The target is an HTH araC/xylS-type domain-containing protein from Elizabethkingia.

Target sequence: MSKTSGLNKYKLKKGFKQLYGMSMTSYLQNLRMSKAKELLQDTDKTISEIAYELGFSHSQHFHRAFKMTFDTVPSVFKKNDR

Starting antibody Fv, numbered sequentially along each chain: VH: QVQLQQSGPELVRPGASVKMSCKASGYTFTDYNMHWVKQRPGQALEWIGMIFAEDGYTTLNQKFRGKATLNVDKSSNTAYMQLSSLTSEDSAVYYCARLFPIKSYWGQGTTLTVSS VL: DIQMTQSPASLSASVGETVTITCRASENINNYLTWYQQKQGKSPQLLVYNANSLAEGVPSRFSGSGSGTQFSLKINSLQPEDFGGYFCQHLFSRPRTFGGGTKLEVK

This is the structural model for those sequences.
Amino acid sequence: MSKTSGLNKYKLKKGFKQLYGMSMTSYLQNLRMSKAKELLQDTDKTISEIAYELGFSHSQHFHRAFKMTFDTVPSVFKKNDR
Amino acid sequence: QVQLQQSGPELVRPGASVKMSCKASGYTFTDYNMHWVKQRPGQALEWIGMIFAEDGYTTLNQKFRGKATLNVDKSSNTAYMQLSSLTSEDSAVYYCARLFPIKSYWGQGTTLTVSS
Amino acid sequence: DIQMTQSPASLSASVGETVTITCRASENINNYLTWYQQKQGKSPQLLVYNANSLAEGVPSRFSGSGSGTQFSLKINSLQPEDFGGYFCQHLFSRPRTFGGGTKLEVK
Repeated sequence: MSKTSGLNKYKLKKGFKQLYGMSMTSYLQNLRMSKAKELLQDTDKTISEIAYELGFSHSQHFHRAFKMTFDTVPSVFKKNDR
Repeated sequence: QVQLQQSGPELVRPGASVKMSCKASGYTFTDYNMHWVKQRPGQALEWIGMIFAEDGYTTLNQKFRGKATLNVDKSSNTAYMQLSSLTSEDSAVYYCARLFPIKSYWGQGTTLTVSS
Repeated sequence: DIQMTQSPASLSASVGETVTITCRASENINNYLTWYQQKQGKSPQLLVYNANSLAEGVPSRFSGSGSGTQFSLKINSLQPEDFGGYFCQHLFSRPRTFGGGTKLEVK
């Protein structure tokens, strides 16, 4: 009933790494963080709104992922004012 | 202006431990990660790890697990690195750095000499 | 871990020449590549971030290029103050691995 989903996941991950040169997890996280930076700089959305829009269930997880990627907090990017 | 002021040179014997400091000024300390970097004489830079200044969460290069311990003291805007079980391979200059996003700031380096 | 292969390890050139230093990443790091200059006895100084953006105060004779796994630092019309060490580092993932460095020496 569920036995083929594990094998399909393995094949998808292997093929993705061969094609893109990085894991699917890394690729998706970088896309989310790049979009987060864009939203912080280009819109008036709150940090919580951005986290939710990008699929984070908790703001705390978004903050940690952002700091892992950009070495600073999201609010530093929102203070880019004129 | 951002400054990272590191503690002075250390001369220690093999087997000892040493703790060095990096005092930050000119920015909100808890807003940025602090990185630590090793450089042996005439050799490349080697990333040791980083610490989130806000909550102390640490990520280490696997090569330095059991060797380096990172800490912060938010009240004094100071990051610390302790190196244990020192050998001659630990003789190097050690830098603290605030990296990314668009600027980097480096301390002046702490020279560690491990000598019998 | 992502390995950064920097070349050449050492390079001799004259003032006024143009040189190119390369870094290759073992995995795709998008544009998260940084270039530093390090004069002997000094801490590193940022030259280029995000592969191709010059840091504040860096002369325009420096330029970075590349994305994915292949990156270059080009120095046009070398000046006497340009001789020293050059390193790349990726900021894509952990560990934040450095390249092996390039020593640029006067010929």

All structures and outcomes here are computed predictions, and none has been checked by experiment.

## Variant 1: VH N33K + VL R94Y

VH N33, in CDR-H1, hydrogen bonds to the backbone of target K67 and to target D71, which it also meets backbone to backbone. VL R94, in CDR-L3, rests against target M68.

Predicted affinity falls sharply, and the model cannot place the antibody reliably. Lysine could in principle pair with D71, but it is probably too long to reproduce the close hydrogen bonds of asparagine. This pair alone does not show which substitution is responsible.

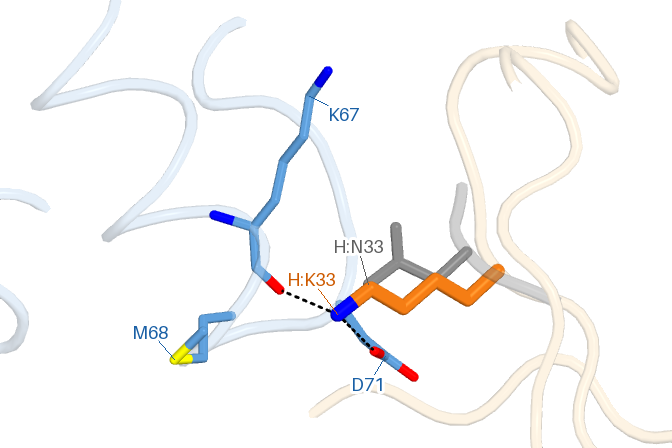
VH N33K beside target K67, M68 and D71, with the old side chain in gray, the new one in orange and target residues in blue. Each close-up shows one of several predicted models, with close polar atoms joined by dashes; the description keeps to bonds found in a majority of the models.

## Variant 2: VH Y57D + VH F100N

VH Y57, in CDR-H2, lies against target R64 and M68. VH F100, in CDR-H3, contacts target F70.

The variant ranks about level with the parent sequence, which is retained. VH D57 forms salt bridges with target R64 and K67, while VH N100 only grazes F70. Elsewhere, VH D55 loses its salt bridge to R64, VH F52 trades target M68 for V73, and VL Y32 gains contact with target N30. The new charge pairing may just offset the lost contacts.

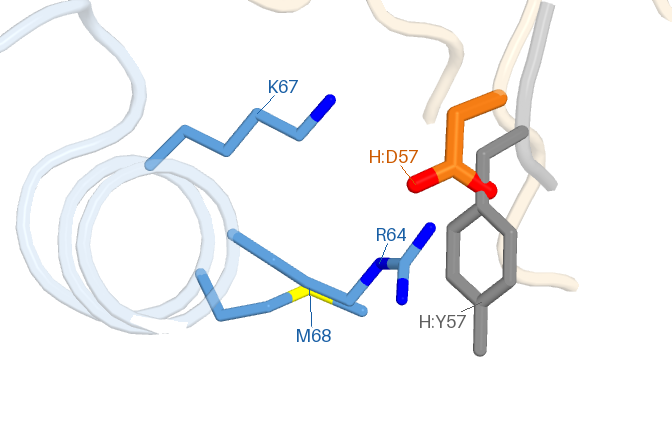
VH Y57D with target R64, K67 and M68.

## Variant 3: VH D55Y

VH D55, in CDR-H2, forms a salt bridge with target R64.

This variant is inferior by the score, and its binding mode is uncertain. Tyrosine removes a negative charge facing a basic stretch of target helix, and an aromatic ring apparently does not make up for it.

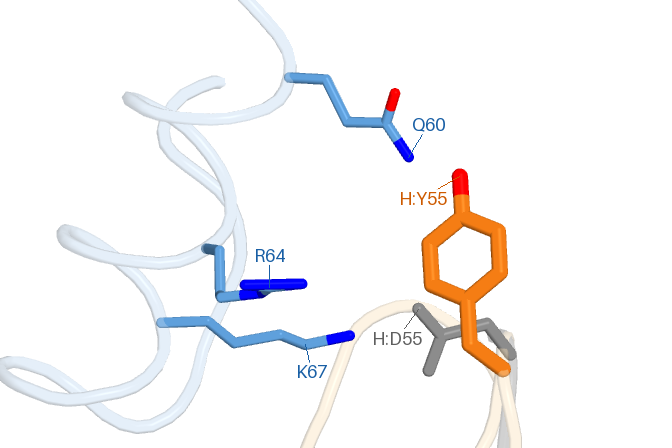
VH D55Y with target Q60, R64 and K67.

## Variant 4: VH Y32V + VH L99E

VH Y32, in CDR-H1, sits against target T72 and V76. VH L99, in CDR-H3, makes only marginal contact with target D71.

The pair underperforms badly in silico and yields no dependable complex. Valine may be too short to cover the surface that tyrosine reaches, and glutamate would bring a negative charge close to D71. Either could account for the loss.

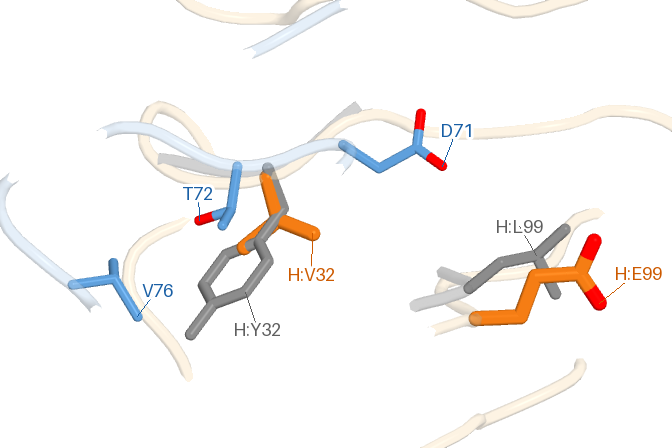
VH Y32V + VH L99E laid onto the parent's pose, with target D71, T72 and V76.

## Variant 5: VH Y57D

This substitution now appears alone, replacing the ring that touches target R64 and M68 while VH F100 stays in place.

Predicted affinity falls, and the pose is too uncertain to assign contacts. The salt bridges of variant 2 are therefore no assurance that aspartate helps here. Its effect seems to depend on the accompanying residues, and the contacts do not explain why it fares better alongside VH F100N.

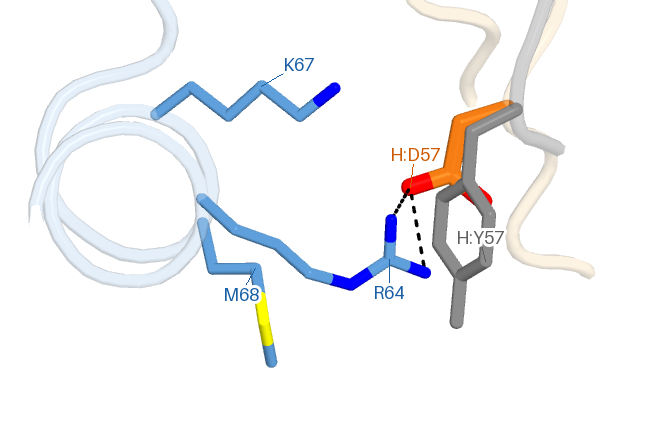
VH Y57D with target R64, K67 and M68.

## Variant 6: VH D55W

Tryptophan replaces the CDR-H2 aspartate that pairs with target R64.

The variant ranks far worse than the parent sequence, with no reliable placement on the target. Both aromatic replacements at this position remove the charge, and the larger one costs more. That suggests a preference for a small acidic residue, although charge and size are not separated.

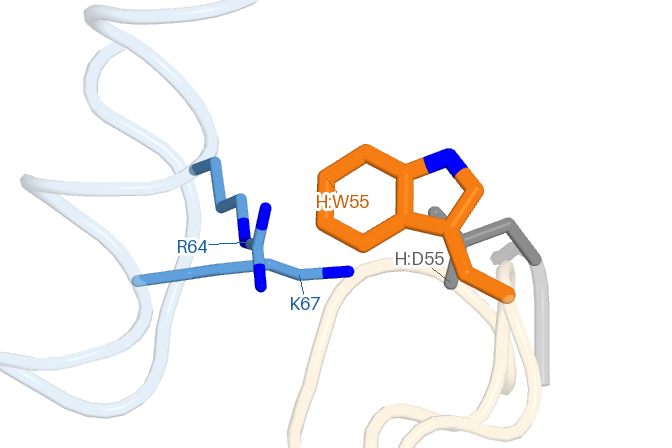
VH D55W with target R64 and K67.

## Variant 7: VH Y32V + VH F52H

VH Y32 contacts target T72 and V76, and VH F52, in CDR-H2, lies across target R64, K67 and M68.

The combination is inferior by the score and leaves the pose unresolved. Histidine offers less hydrophobic surface than phenylalanine and no negative charge for the basic residues nearby. Both variants carrying VH Y32V lose ground, which casts suspicion on valine without isolating it.

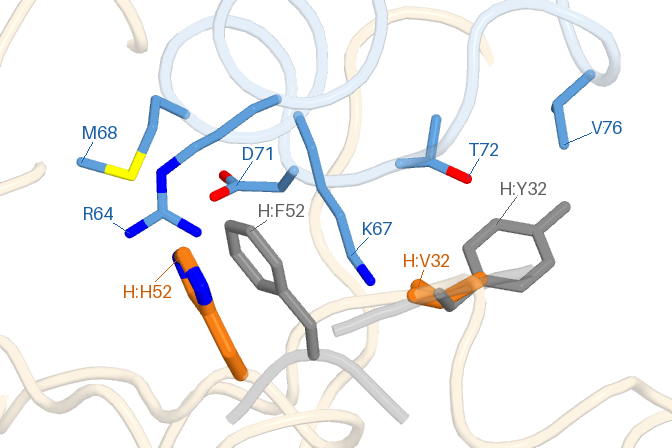
VH F52H + VH Y32V with target R64, K67, M68, D71, T72 and V76.

## Variant 8: VH L99Y + VH P101G

Both positions are in CDR-H3. VH L99 brushes target D71, and VH P101 rests against target F77.

Predicted affinity is essentially unchanged, so the parent sequence stays. VH Y99 remains at the margin of D71, and VH G101 has no persistent contact with the target. The proline's contact with F77 appears dispensable, unless the tyrosine compensates in a way the contacts do not show.

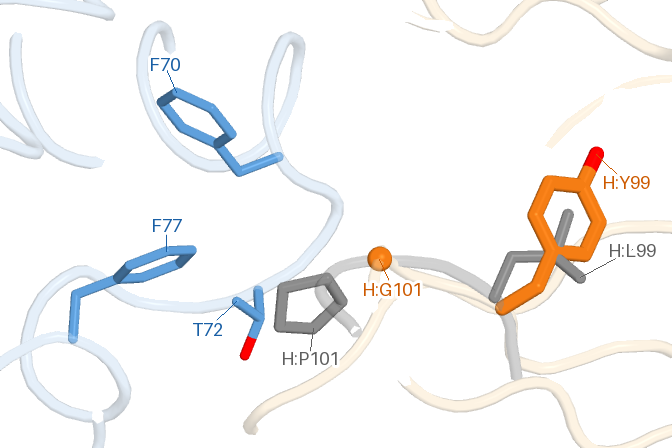
VH P101G + VH L99Y with target F70, T72 and F77.

## Variant 9: VH D55T + VL F92E

VH D55 pairs with target R64. VL F92, in CDR-L3, lies against target M22, S26 and N30.

A large drop in predicted affinity follows, and no trustworthy pose emerges. Threonine cannot form the salt bridge, consistent with the other losses at VH position 55. Glutamate also puts a charge where a ring covered an uncharged surface, so both substitutions may contribute.

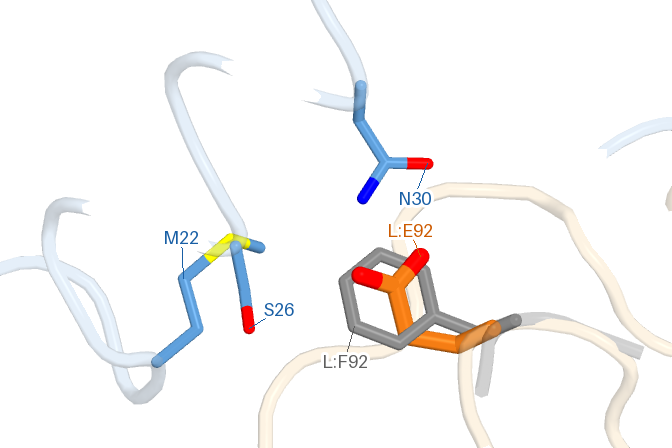
VL F92E laid onto the parent's pose, with target M22, S26 and N30.

## Variant 10: VH P101I

Isoleucine replaces the CDR-H3 proline that touches target F77.

Predicted affinity rises, and this variant becomes the parent sequence. VH I101 now contacts target F70 in place of F77. A branched hydrophobic side chain probably fits this aromatic patch better, and removing proline may also let the loop adjust. Flexibility alone seems a weaker explanation, since the glycine-containing variant 8 gave no gain.

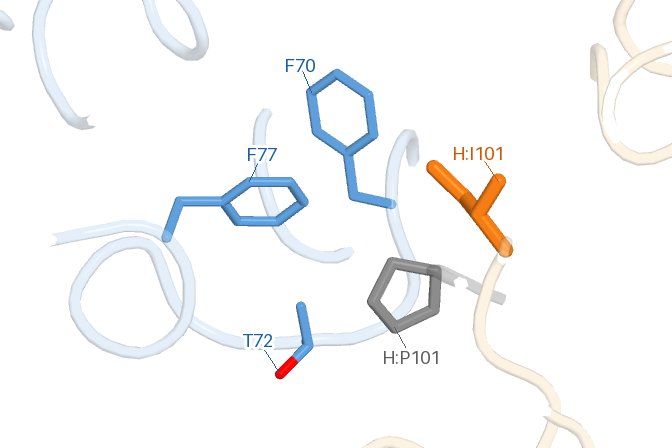
VH P101I with target F70, T72 and F77.

## Variant 11: VH N33F + VH Y57D

VH N33 hydrogen bonds to target D71 and the K67 backbone, while VH Y57 contacts target R64 and M68.

Against the new parent sequence, the pair ranks much worse and has no well-defined pose. Phenylalanine cannot make side-chain hydrogen bonds like asparagine's and may crowd the target loop. VH Y57D was already unfavorable alone, so the loss cannot be assigned wholly to position 33.

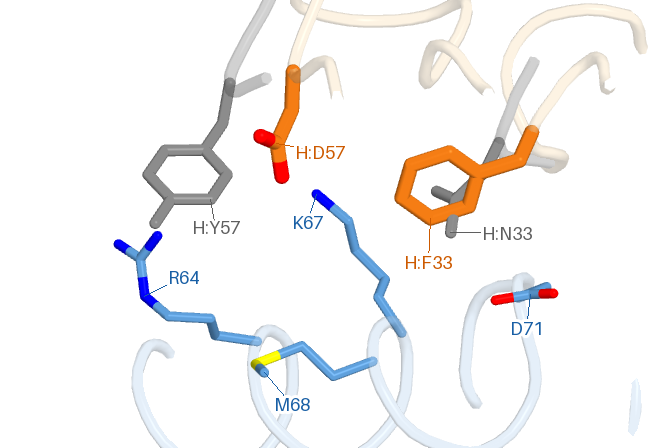
VH N33F + VH Y57D with target R64, K67, M68 and D71.

## Variant 12: VH I102F + VL R96W

VH I102, in CDR-H3, has no consistent target contact. VL R96, in CDR-L3, forms a salt bridge with target D71 and hydrogen bonds to the backbone of target M68.

This variant is far inferior by the score, and the model finds no convincing arrangement. Losing the arginine is the likelier cause, because tryptophan cannot balance the charge of D71. A bulkier residue at VH position 102 could also disturb its loop.

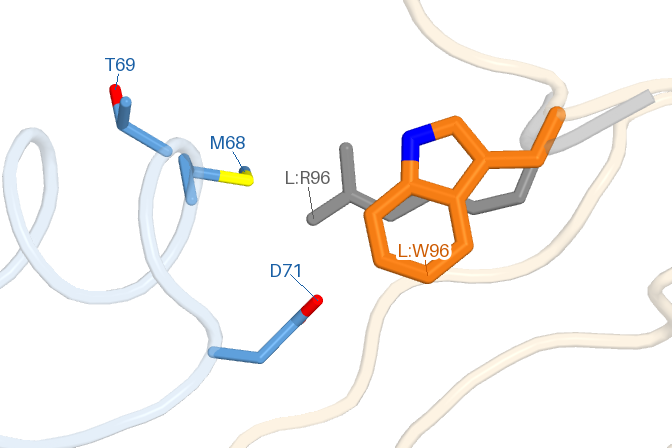
VL R96W laid onto the parent's pose, with target M68, T69 and D71.

## Variant 13: VH Y32F + VH I102G

VH Y32 lies against target T72 and V76, whereas VH I102 makes no lasting contact with the target.

The pair outperforms the parent sequence in silico, and both substitutions are carried forward. VH F32 keeps the same contacts, so the hydroxyl appears unnecessary, and VH G102 still does not engage the target. The contact changes occur in CDR-H2, where VH E54 gains a hydrogen bond to target H63, VH D55 gains a salt bridge to target K67, and VH F52 loses contact with target R64. A small shift in the fit may explain the gain, but neither substitution can be credited separately.

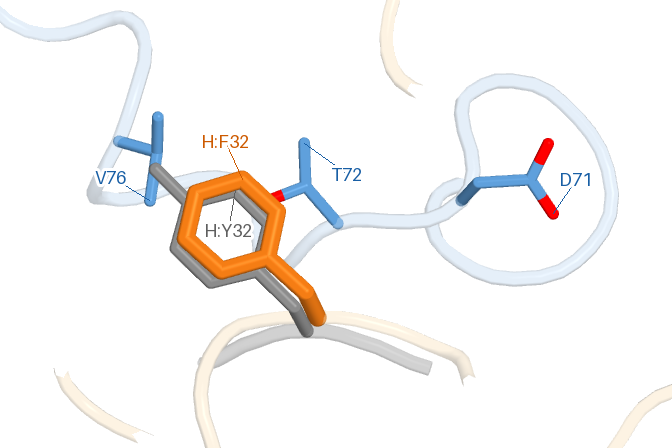
VH Y32F with target D71, T72 and V76.

## Variant 14: VH F52D + VL Y32W

VH F52 now contacts target K67 and M68. VL Y32, in CDR-L1, only skims target N30 and S34.

Predicted affinity rises substantially, and the pair joins the parent sequence. VH D52 forms salt bridges with target R64 and K67, while VL W32 lies against target N30, T69 and F70. Aspartate supplies a complementary charge that histidine did not in variant 7, and the larger tryptophan ring plausibly fills space that tyrosine left open. Their separate contributions are unknown.

The surrounding contacts also shift. The VH T30 backbone gains a hydrogen bond to target K67, and VH I101 adds target F77. VH F100 picks up target V76 as VH D31 and F32 lose it, and the bond from VH E54 to target H63 disappears.

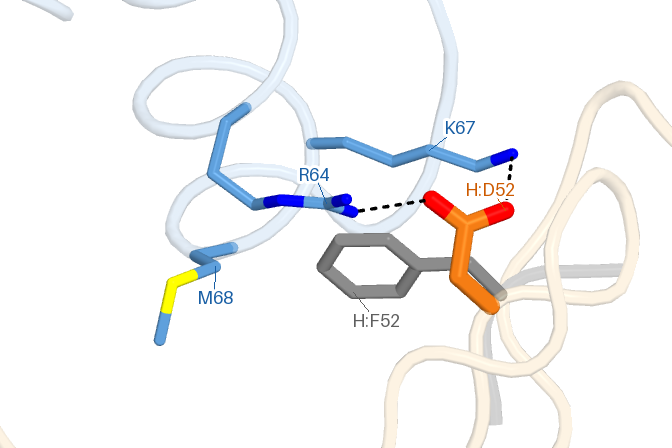
VH F52D with target R64, K67 and M68.

## Variant 15: VL R94Y

In the current parent sequence, VL R94 makes only slight contact with target M68.

The ranking hardly moves, and the substitution is not kept. VL Y94 rests against M68 and hydrogen bonds to its backbone, and VH Y57 regains contact with M68, yet these additions bring no clear predicted benefit. This tolerance points to VH N33K as the main problem in variant 1, although the parent sequences differ.

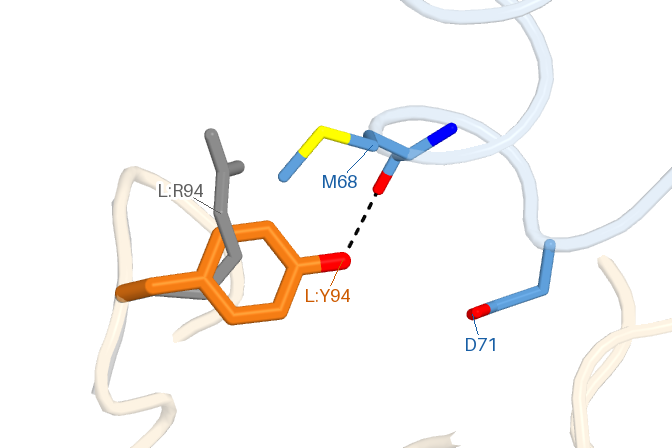
VL R94Y with target M68 and D71.

## The resulting design

Variant 14 is the best design overall. It carries VH Y32F + VH F52D + VH P101I + VH I102G + VL Y32W, ranks far better than the starting antibody and has a confidently predicted interface.

Final sequence: VH: QVQLQQSGPELVRPGASVKMSCKASGYTFTDFNMHWVKQRPGQALEWIGMIDAEDGYTTLNQKFRGKATLNVDKSSNTAYMQLSSLTSEDSAVYYCARLFIGKSYWGQGTTLTVSS VL: DIQMTQSPASLSASVGETVTITCRASENINNWLTWYQQKQGKSPQLLVYNANSLAEGVPSRFSGSGSGTQFSLKINSLQPEDFGGYFCQHLFSRPRTFGGGTKLEVK

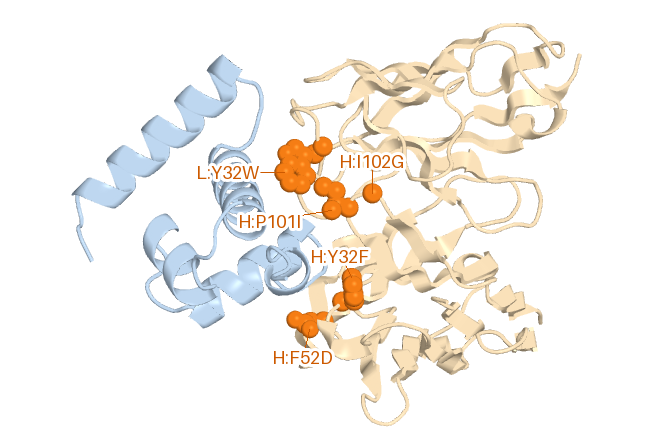
The whole final complex, with the target in pale blue, the binder in pale orange and side chains that differ from the start as orange spheres.

## What the predictions favor

Around target D71, the predictions favor a precise polar network. VH N33 and H35 hydrogen bond to this loop residue, and VL R96 supplies a salt bridge while also bonding to the backbone of target M68 and T69. Every variant replacing VH N33 or VL R96 ranks far worse, though each includes a second substitution.

The helical residues R64 and K67 of the target favor short acidic side chains at VH positions 52 and 55. Placement matters, since VH position 57 does better as tyrosine when changed alone.

Target F70, V76 and F77 favor hydrophobic cover from VH F100 and I101, with isoleucine the only gain isolated by a single substitution. The best design also uses aromatic rings at VH position 32 against target T72, VL position 32 against target N30, T69 and F70, and VL position 92 against target M22, S26 and Y27. VH D31 and VL N28 add backbone hydrogen bonds to target V73 and G21, respectively.

The clearest substitutions to avoid are aromatics at VH position 55. Paired variants also argue against long or bulky residues at VH position 33, valine at VH position 32, tryptophan at VL position 96, and glutamate at VH position 99 or VL position 92.